# Side-chain swaps in an antibody Fv against phosphoenolpyruvate–glycerone phosphotransferase

The target, from a Bacillales phosphoenolpyruvate–glycerone phosphotransferase: MNYVGIVLVSHSSELVSGLKKLLIQVAPQVPIAVAGGTNENEIGTSAEKIKEAIESVYSAKGVAVFVDLGSALMNTELALEWLEGFDNIKIVDAPIVEGAYAGAVASGMGCTLESVLYDASEAKNLVKI

The starting Fv, with VH and VL each numbered sequentially: VH: QVQLQQSGPGLVKPSQTLSLTCAISGDSVTNGYDQWNWIRQSPSRGLEWLGRIYYHEKWYNDYALSVKSRITINPDTSKNQFSLQLNSVTPEDTAVYYCARSLLRLRLVFGIWGQGTLVTVSS VL: DIQMTQSPSSLSASVGDRVTITCRASQTISDKLAWYQQKPGKAPKLLIYAADTLESGVPSRFSGSGSGTDFTLTISSLQPEDFATYYCQQSHKGATFGQGTKVEIK

Co-folded model of the target and the binder:
Amino acid sequence: MNYVGIVLVSHSSELVSGLKKLLIQVAPQVPIAVAGGTNENEIGTSAEKIKEAIESVYSAKGVAVFVDLGSALMNTELALEWLEGFDNIKIVDAPIVEGAYAGAVASGMGCTLESVLYDASEAKNLVKI
Amino acid sequence: QVQLQQSGPGLVKPSQTLSLTCAISGDSVTNGYDQWNWIRQSPSRGLEWLGRIYYHEKWYNDYALSVKSRITINPDTSKNQFSLQLNSVTPEDTAVYYCARSLLRLRLVFGIWGQGTLVTVSS
Amino acid sequence: DIQMTQSPSSLSASVGDRVTITCRASQTISDKLAWYQQKPGKAPKLLIYAADTLESGVPSRFSGSGSGTDFTLTISSLQPEDFATYYCQQSHKGATFGQGTKVEIK
């Protein structure tokens, strides 16, 4: 059974490793990969890590990619450039924690990429206070 | 405002190398959000993407299969330019050549074009 | 290579007419389709990207639709300045252009 893959991109490897542990609790069957930090494991991003993370969870169901900050977008877009010809890889415009949580839940229910993206993007409207 | 200005000879003899230059103003050839392309247009083949270069920590290139064995695209960072060299030309390489900018987030979508240079390959 | 088949190759229309141009890809290209306008002696001008997104400054009478393999450019009310040749172009794998559609106003 294939599920929409989840990729978590962050300037901090610890951030996305911890987030993945949280998501596994609610979506244990969903493929989740992380791309945190530079190739040297410093604060930053790596297009190579992002590309490899996407490949590791890719299927015909597609992949939803989440980023921590807008400054991660350049390397994420470059990774997508290197994955020429891959269909159904989308970057979600949502807060990474709330968005990836909603996206992982939808993916674990067997939803399409379109539904996963919709549920995850709605997380930007959540109010905690 | 980003502008592309082309230069180079308009006449090249068969078997020689076609060489064109594209000067960039309002942007940098090393801008990581930009990719620098060459496209040509002939009556027989229409519009044809030839290749691109772009910079992200190092230079990357990507060439169309039809010309891959004969093409080189190089940056010149000191002049803020990039060039096209096409080896071993034949009359079938006669075309209007354009440089063009594409954006990383809109891969191979050509929003800014040079003015075009007619290159005639004549024996 | 992904081949782009454009039709018709030419058409004549009157000012005010609705004009439709189609573009077909030899394999799915998702929404990775752009439309360009080219007037004689000028470089192509980007009109639409991502199948249906208008480039900034392009009049709203231009619209694009489609996904997968079949795409359409529509000019809802043809104007005299719309005389040109129109090209579709895929960017899913490399870049390939259609052979063009010449629109003559008459």

The site centred on the target's helical stretch from Met74 to Trp82 and the following loop through Asp87. VH Tyr33, His56, Tyr60 and Leu104 covered its hydrophobic side chains, Met74, Leu78 and Trp82, while VH Arg52 and Arg107 formed salt bridges with Glu81. VL residues 92 to 94 lay along the loop. All structures, and every verdict on whether binding rose or fell, came from computation rather than measurement.

## Candidate 1

Once VH Q35R + VH H56Y was adopted, the Fv was predicted to bind more tightly. In CDR-H1, Gln35 had only grazed the target's Glu81, whereas the longer, positive arginine formed a salt bridge, plausibly a gain even though VH Arg107 lost its own. In CDR-H2, Tyr56 retained His56's packing on Met74 but not its contacts with Asn75 and Leu78. VH Arg105 also gained a bridge to Glu77. This candidate became the parent sequence.

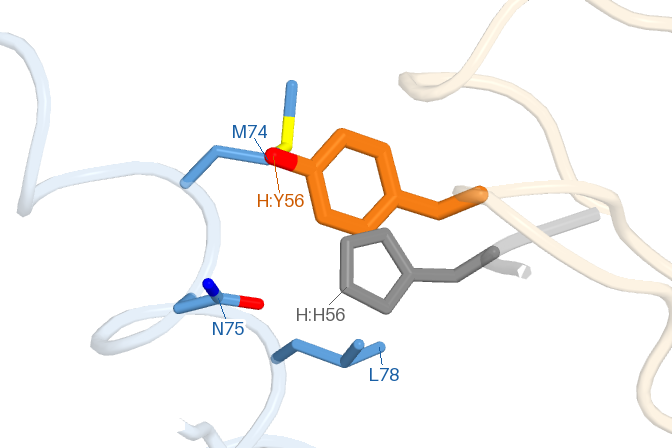
VH H56Y beside target Met74, Asn75 and Leu78, with the old side chain gray, the new one orange and target residues blue. Dashes in these pictures mark polar contacts in a single prediction; only those that persist from model to model count as bonds in the text.

## Candidate 2

The takeaway for VH R35T + VH R105P was that predicted binding deteriorated sharply. The arginines had paired with the target's Glu81 and Glu77, which neither neutral replacement could do, and proline may also have strained CDR-H3. No reliable pose emerged, and the parent sequence stayed.

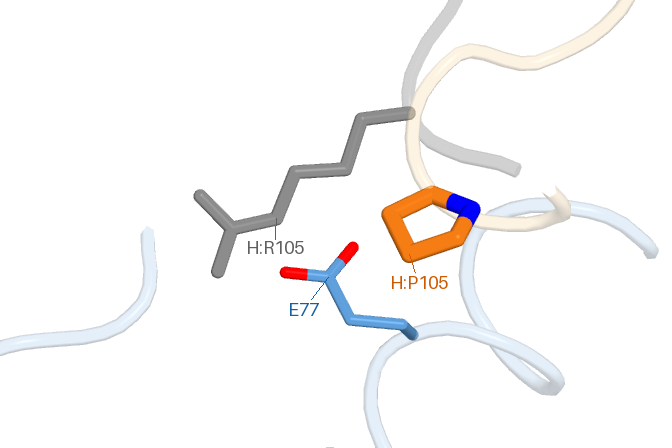
VH R105P with target Glu77.

## Candidate 3

VH R52T + VH R105I + VL K93R left the modelled hold far looser than the parent sequence's. The VH swaps removed charged partners of the target's Glu81 and Glu77, a likelier cost than the conservative VL swap beside Glu84 and Gly85. The Fv could not be placed with confidence, so the new contacts were unknown.

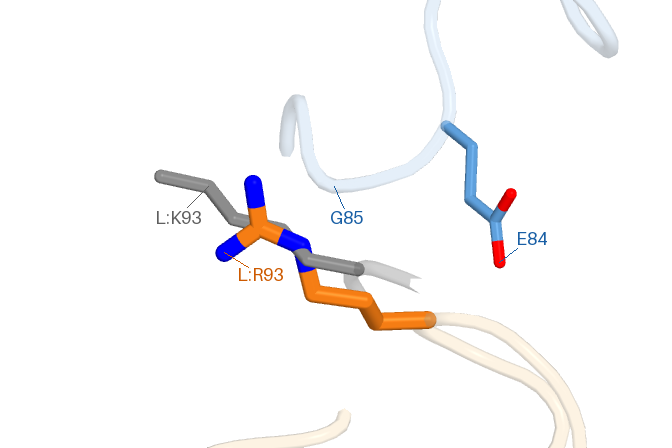
VL K93R with target Glu84 and Gly85.

## Candidate 4

With VH Y33I + VH R105Y + VL G94A, the Fv was expected to bind more loosely. Ile33 still touched the target's Met74, and Tyr105 lay against Glu77, ceding the salt bridge to VH Arg107. Ala94 lost glycine's backbone hydrogen bond to Glu84, and VH Arg107 and VL Lys93 also let go of that glutamate, which may explain the decline.

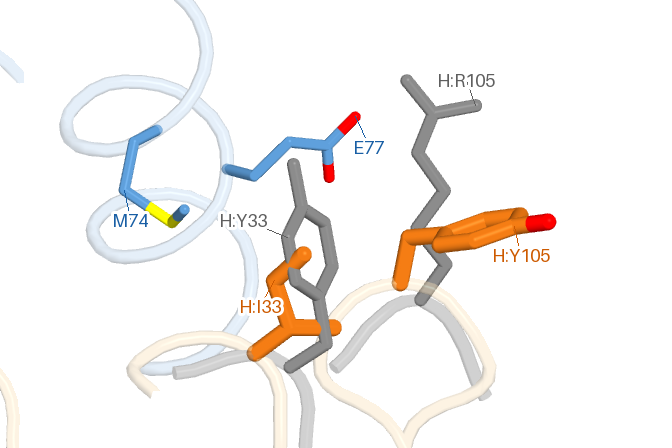
VH R105Y and VH Y33I with target Met74 and Glu77.

## Candidate 5

For VH D34S + VH L104M + VL H92Y, computed binding improved. Leu104 had packed on the target's Glu77 and Glu81; flexible methionine traded Glu81 for Met74, a more natural hydrophobic partner. Tyr92 preserved histidine's hydrogen bonds to the Gly85 backbone and added packing and a hydrogen bond at Asp87. Position 34 made no lasting contact either way, though removing an acid may have suited this acidic site. VH Lys58 gained a salt bridge to Glu48, and all three swaps entered the parent sequence.

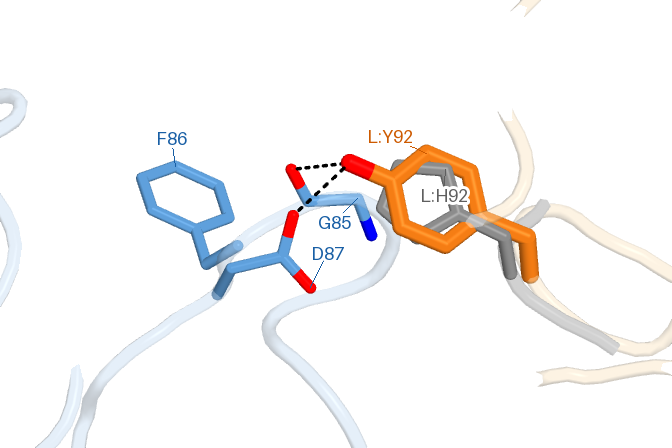
VL H92Y with target Gly85, Phe86 and Asp87.

## Candidate 6

VH Y56F + VH K58Q + VH M104F left the predicted grip much looser. Phe104 touched the same target residues as methionine, and Phe56 added Asn75 and Leu78 to its Met74 contact. Neutral Gln58, however, lost the Glu48 salt bridge, and VH Arg107 slipped off Glu81. Extra packing apparently did not compensate.

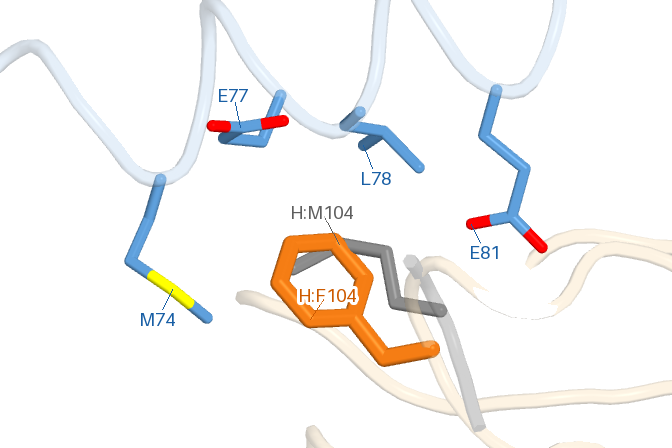
VH M104F with target Met74, Glu77, Leu78 and Glu81.

## Candidate 7

Once VH R35Y + VL S30T + VL K93I was introduced, the Fv was predicted to bind far more loosely, with no dependable pose. Tyrosine could not reproduce Arg35's salt bridge to the target's Glu81, and isoleucine removed a positive charge beside Glu84. Ser30 had only brushed Asp87, making the lost charges the likelier causes.

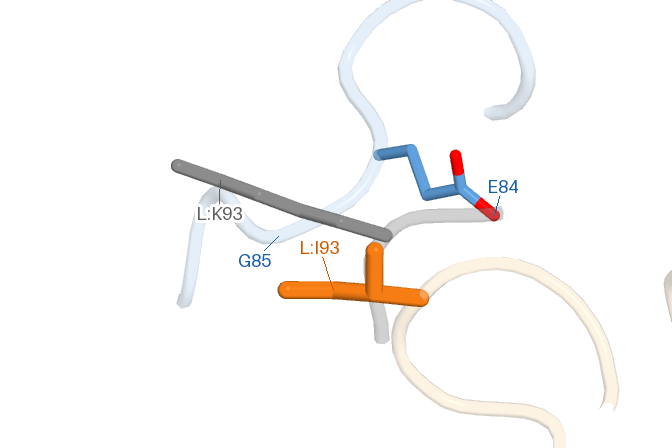
VL K93I with target Glu84 and Gly85.

## Candidate 8

The takeaway for VH E57H + VL S30N + VL G94R was a steep fall in predicted binding. Asn30 gained a hydrogen bond to the target's Asp87, Arg94 exchanged a backbone hydrogen bond to Glu84 for a salt bridge, and His57 lost a marginal touch on Asn75. Elsewhere, the bridges to Glu48 and Glu77 disappeared, suggesting that local gains had disturbed the wider fit.

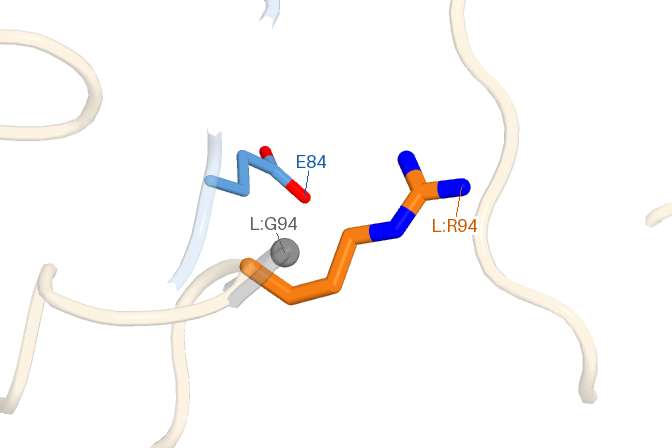
VL G94R with target Glu84.

## Candidate 9

VH Y33M + VH K58R + VL Y92D left the modelled hold looser. Met33 and Arg58 maintained the contacts with the target's Met74 and Glu48. Asp92 kept only the backbone-to-backbone bond with Gly85, losing tyrosine's packing and its hydrogen bond to Asp87. A short acid probably suited that acidic neighbour poorly, although VL Lys32 gained a bridge to it.

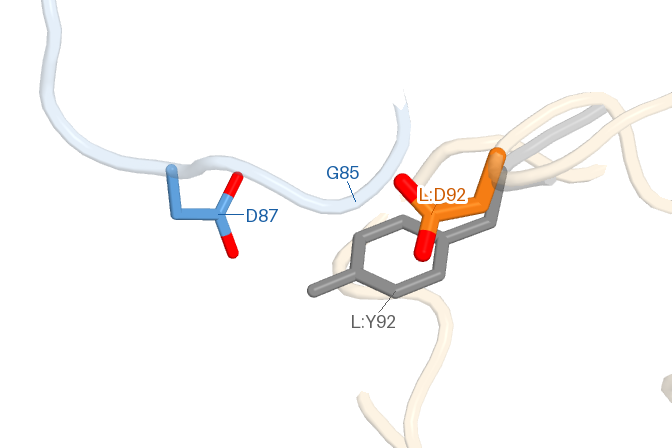
VL Y92D with target Gly85 and Asp87.

## Candidate 10

With VH E57F + VH Y60D + VL Y92N, the Fv was expected to bind far more loosely, and its position became uncertain. Glu57 had hardly reached the target, but Tyr60 had covered Trp82 and Tyr92 had covered Gly85 and Asp87. Small polar residues presumably could not replace those broad rings.

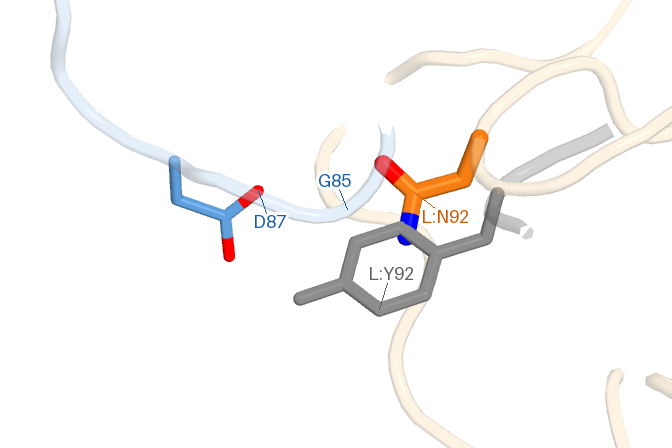
VL Y92N with target Gly85 and Asp87.

## Candidate 11

For VH R35P + VH Y54E + VH Y56F, computed binding deteriorated greatly, leaving no trustworthy pose. Proline removed a charged partner of the target's Glu81. Glutamate brought negative charge near that same acid, where Tyr54 had packed on Leu78 and hydrogen-bonded to Trp82. Either could have outweighed the hydroxyl lost at position 56.

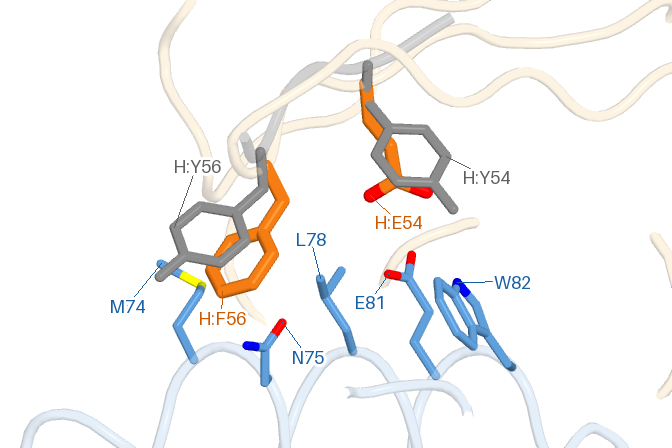
VH Y56F and VH Y54E, laid onto the earlier design's pose, with target Met74, Asn75, Leu78, Glu81 and Trp82.

## Candidate 12

VH Y54F + VH Y56F + VH R105N left the predicted hold much weaker. Both rings still packed on the target, but without a hydroxyl Phe54 lost the hydrogen bond to Trp82. Asn105 lost the Glu77 salt bridge, and VL Tyr92 its bond to Asp87. Packing alone seemed insufficient.

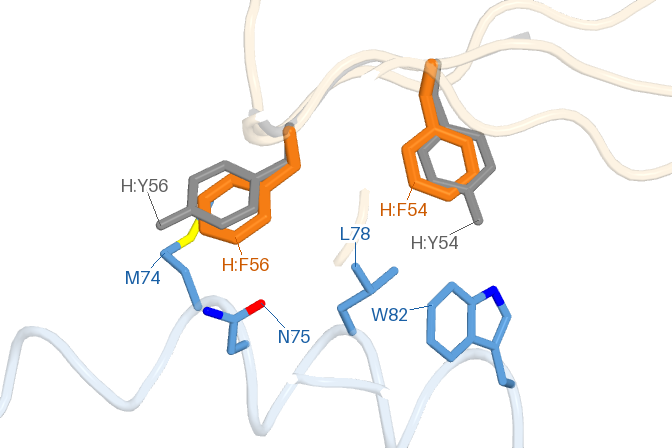
VH Y56F and VH Y54F with target Met74, Asn75, Leu78 and Trp82.

## Candidate 13

Once VH Y33K + VH E57D + VL G94S was in place, the Fv was predicted to bind much more loosely. Local contacts explained little: Lys33 still touched the target's Met74, Ser94 kept the backbone bond to Glu84, and Asp57 lost only a faint contact. Further away, the Glu48 and Glu77 bridges broke, perhaps reflecting a shifted fit.

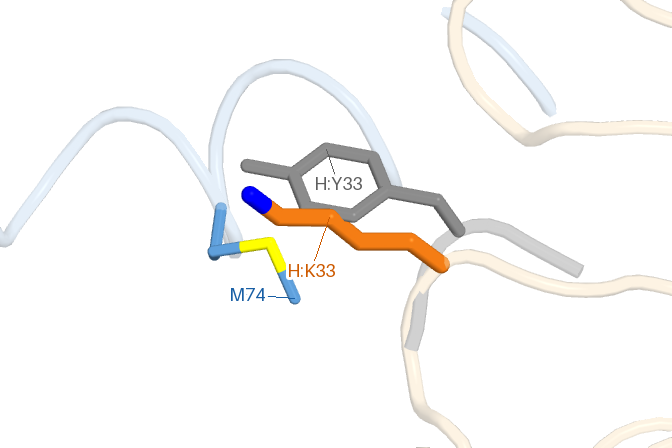
VH Y33K with target Met74.

## Candidate 14

The takeaway for VH Y54S + VH R107K + VL G94S was a large drop in modelled binding. Ser54, apparently too short, lost both Leu78 and Trp82 on the target. Lys107 exchanged arginine's packing on Glu81 and Glu84 for a hydrogen bond to the Leu80 backbone. Ser94 kept its backbone bond, but the Glu77 bridge broke and VH Asp62 approached the like-charged Glu84.

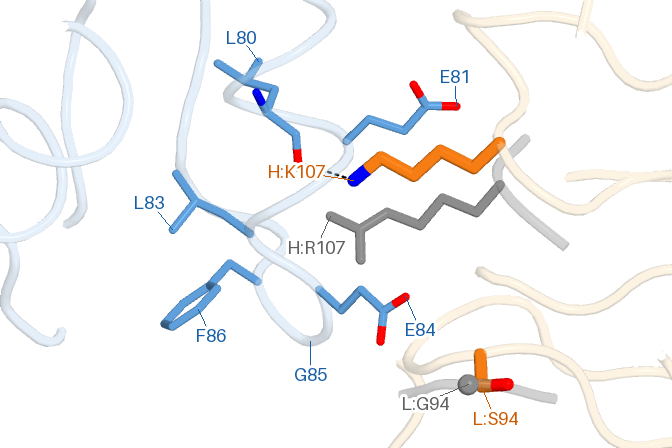
VH R107K and VL G94S with target Leu80, Glu81, Leu83, Glu84, Gly85 and Phe86.

## Candidate 15

VH G32A + VH Y54Q + VH L108K left the predicted hold tighter. Gln54 gave up the target's Leu78 but packed on Trp82 and kept the hydrogen bond, suggesting that reach and neutral polarity mattered more than a ring. In CDR-H3, Lys108 bridged to Glu84 where leucine had made no lasting contact, perhaps offsetting the approach of VH Asp62. Ala32, like glycine, only skimmed Met74. Despite losing VH Arg105's bridge to Glu77, this candidate became the parent sequence.

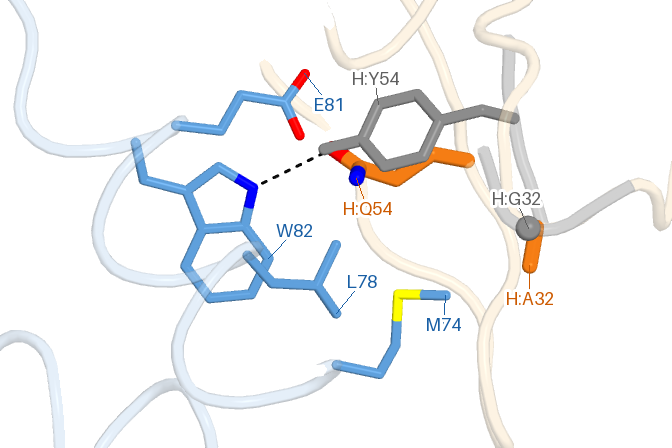
VH Y54Q and VH G32A with target Met74, Leu78, Glu81 and Trp82.

## Candidate 16

With VH Y56F + VH K58D + VL K93T, the Fv was expected to bind far more loosely. Phe56 and Thr93 preserved their predecessors' contacts, but Asp58 reversed the charge facing the target's Glu48 and lost the salt bridge. VH Gln54 also released Trp82. Both losses plausibly contributed.

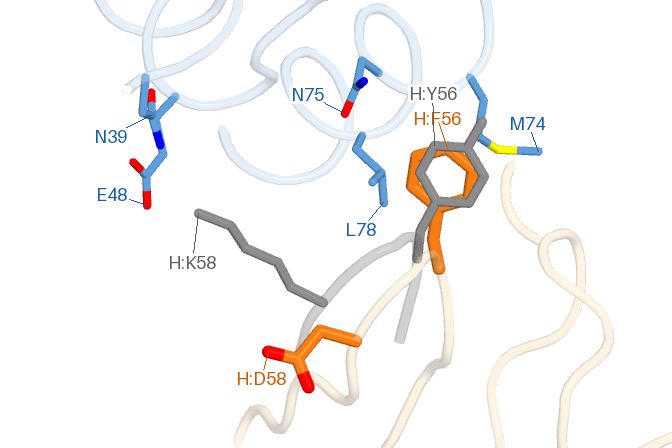
VH Y56F and VH K58D with target Asn39, Glu48, Met74, Asn75 and Leu78.

## What the target wanted

Candidate 15 was best overall, predicted to bind far better than the start. It combined the swaps of candidates 1, 5 and 15: VH: QVQLQQSGPGLVKPSQTLSLTCAISGDSVTNAYSRWNWIRQSPSRGLEWLGRIQYYEKWYNDYALSVKSRITINPDTSKNQFSLQLNSVTPEDTAVYYCARSLMRLRKVFGIWGQGTLVTVSS VL: DIQMTQSPSSLSASVGDRVTITCRASQTISDKLAWYQQKPGKAPKLLIYAADTLESGVPSRFSGSGSGTDFTLTISSLQPEDFATYYCQQSYKGATFGQGTKVEIK

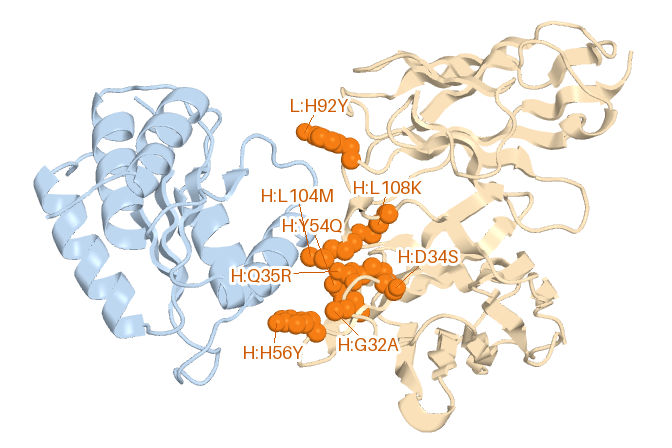
The final complex, with the target pale blue, the binder pale orange and side chains differing from the start as orange spheres.

Because swaps always came in groups, no single one earned the credit. Overall, the predictions favored long, positive side chains facing the target's acids: VH Arg35 and Arg52 at Glu81, VH Lys58 at Glu48, and VH Lys108 at Glu84. They also favored VH Tyr33, Tyr56, Tyr60 and Met104 over the Met74, Leu78 and Trp82 patch, a neutral hydrogen-bonding residue at VH 54 able to reach Trp82, and VL Tyr92 and Gly94 along the loop.

The predictions disfavored removing those positive charges, adding acids at the interface, or shrinking VL Tyr92. Every candidate carrying VH Y56F, or replacing VH Arg105, VL Lys93 or VL Gly94, also fared worse. The contacts did not fully explain this, since Phe56 could pack like tyrosine and Arg105's salt bridge was dispensable, but the predictions favored leaving those residues alone.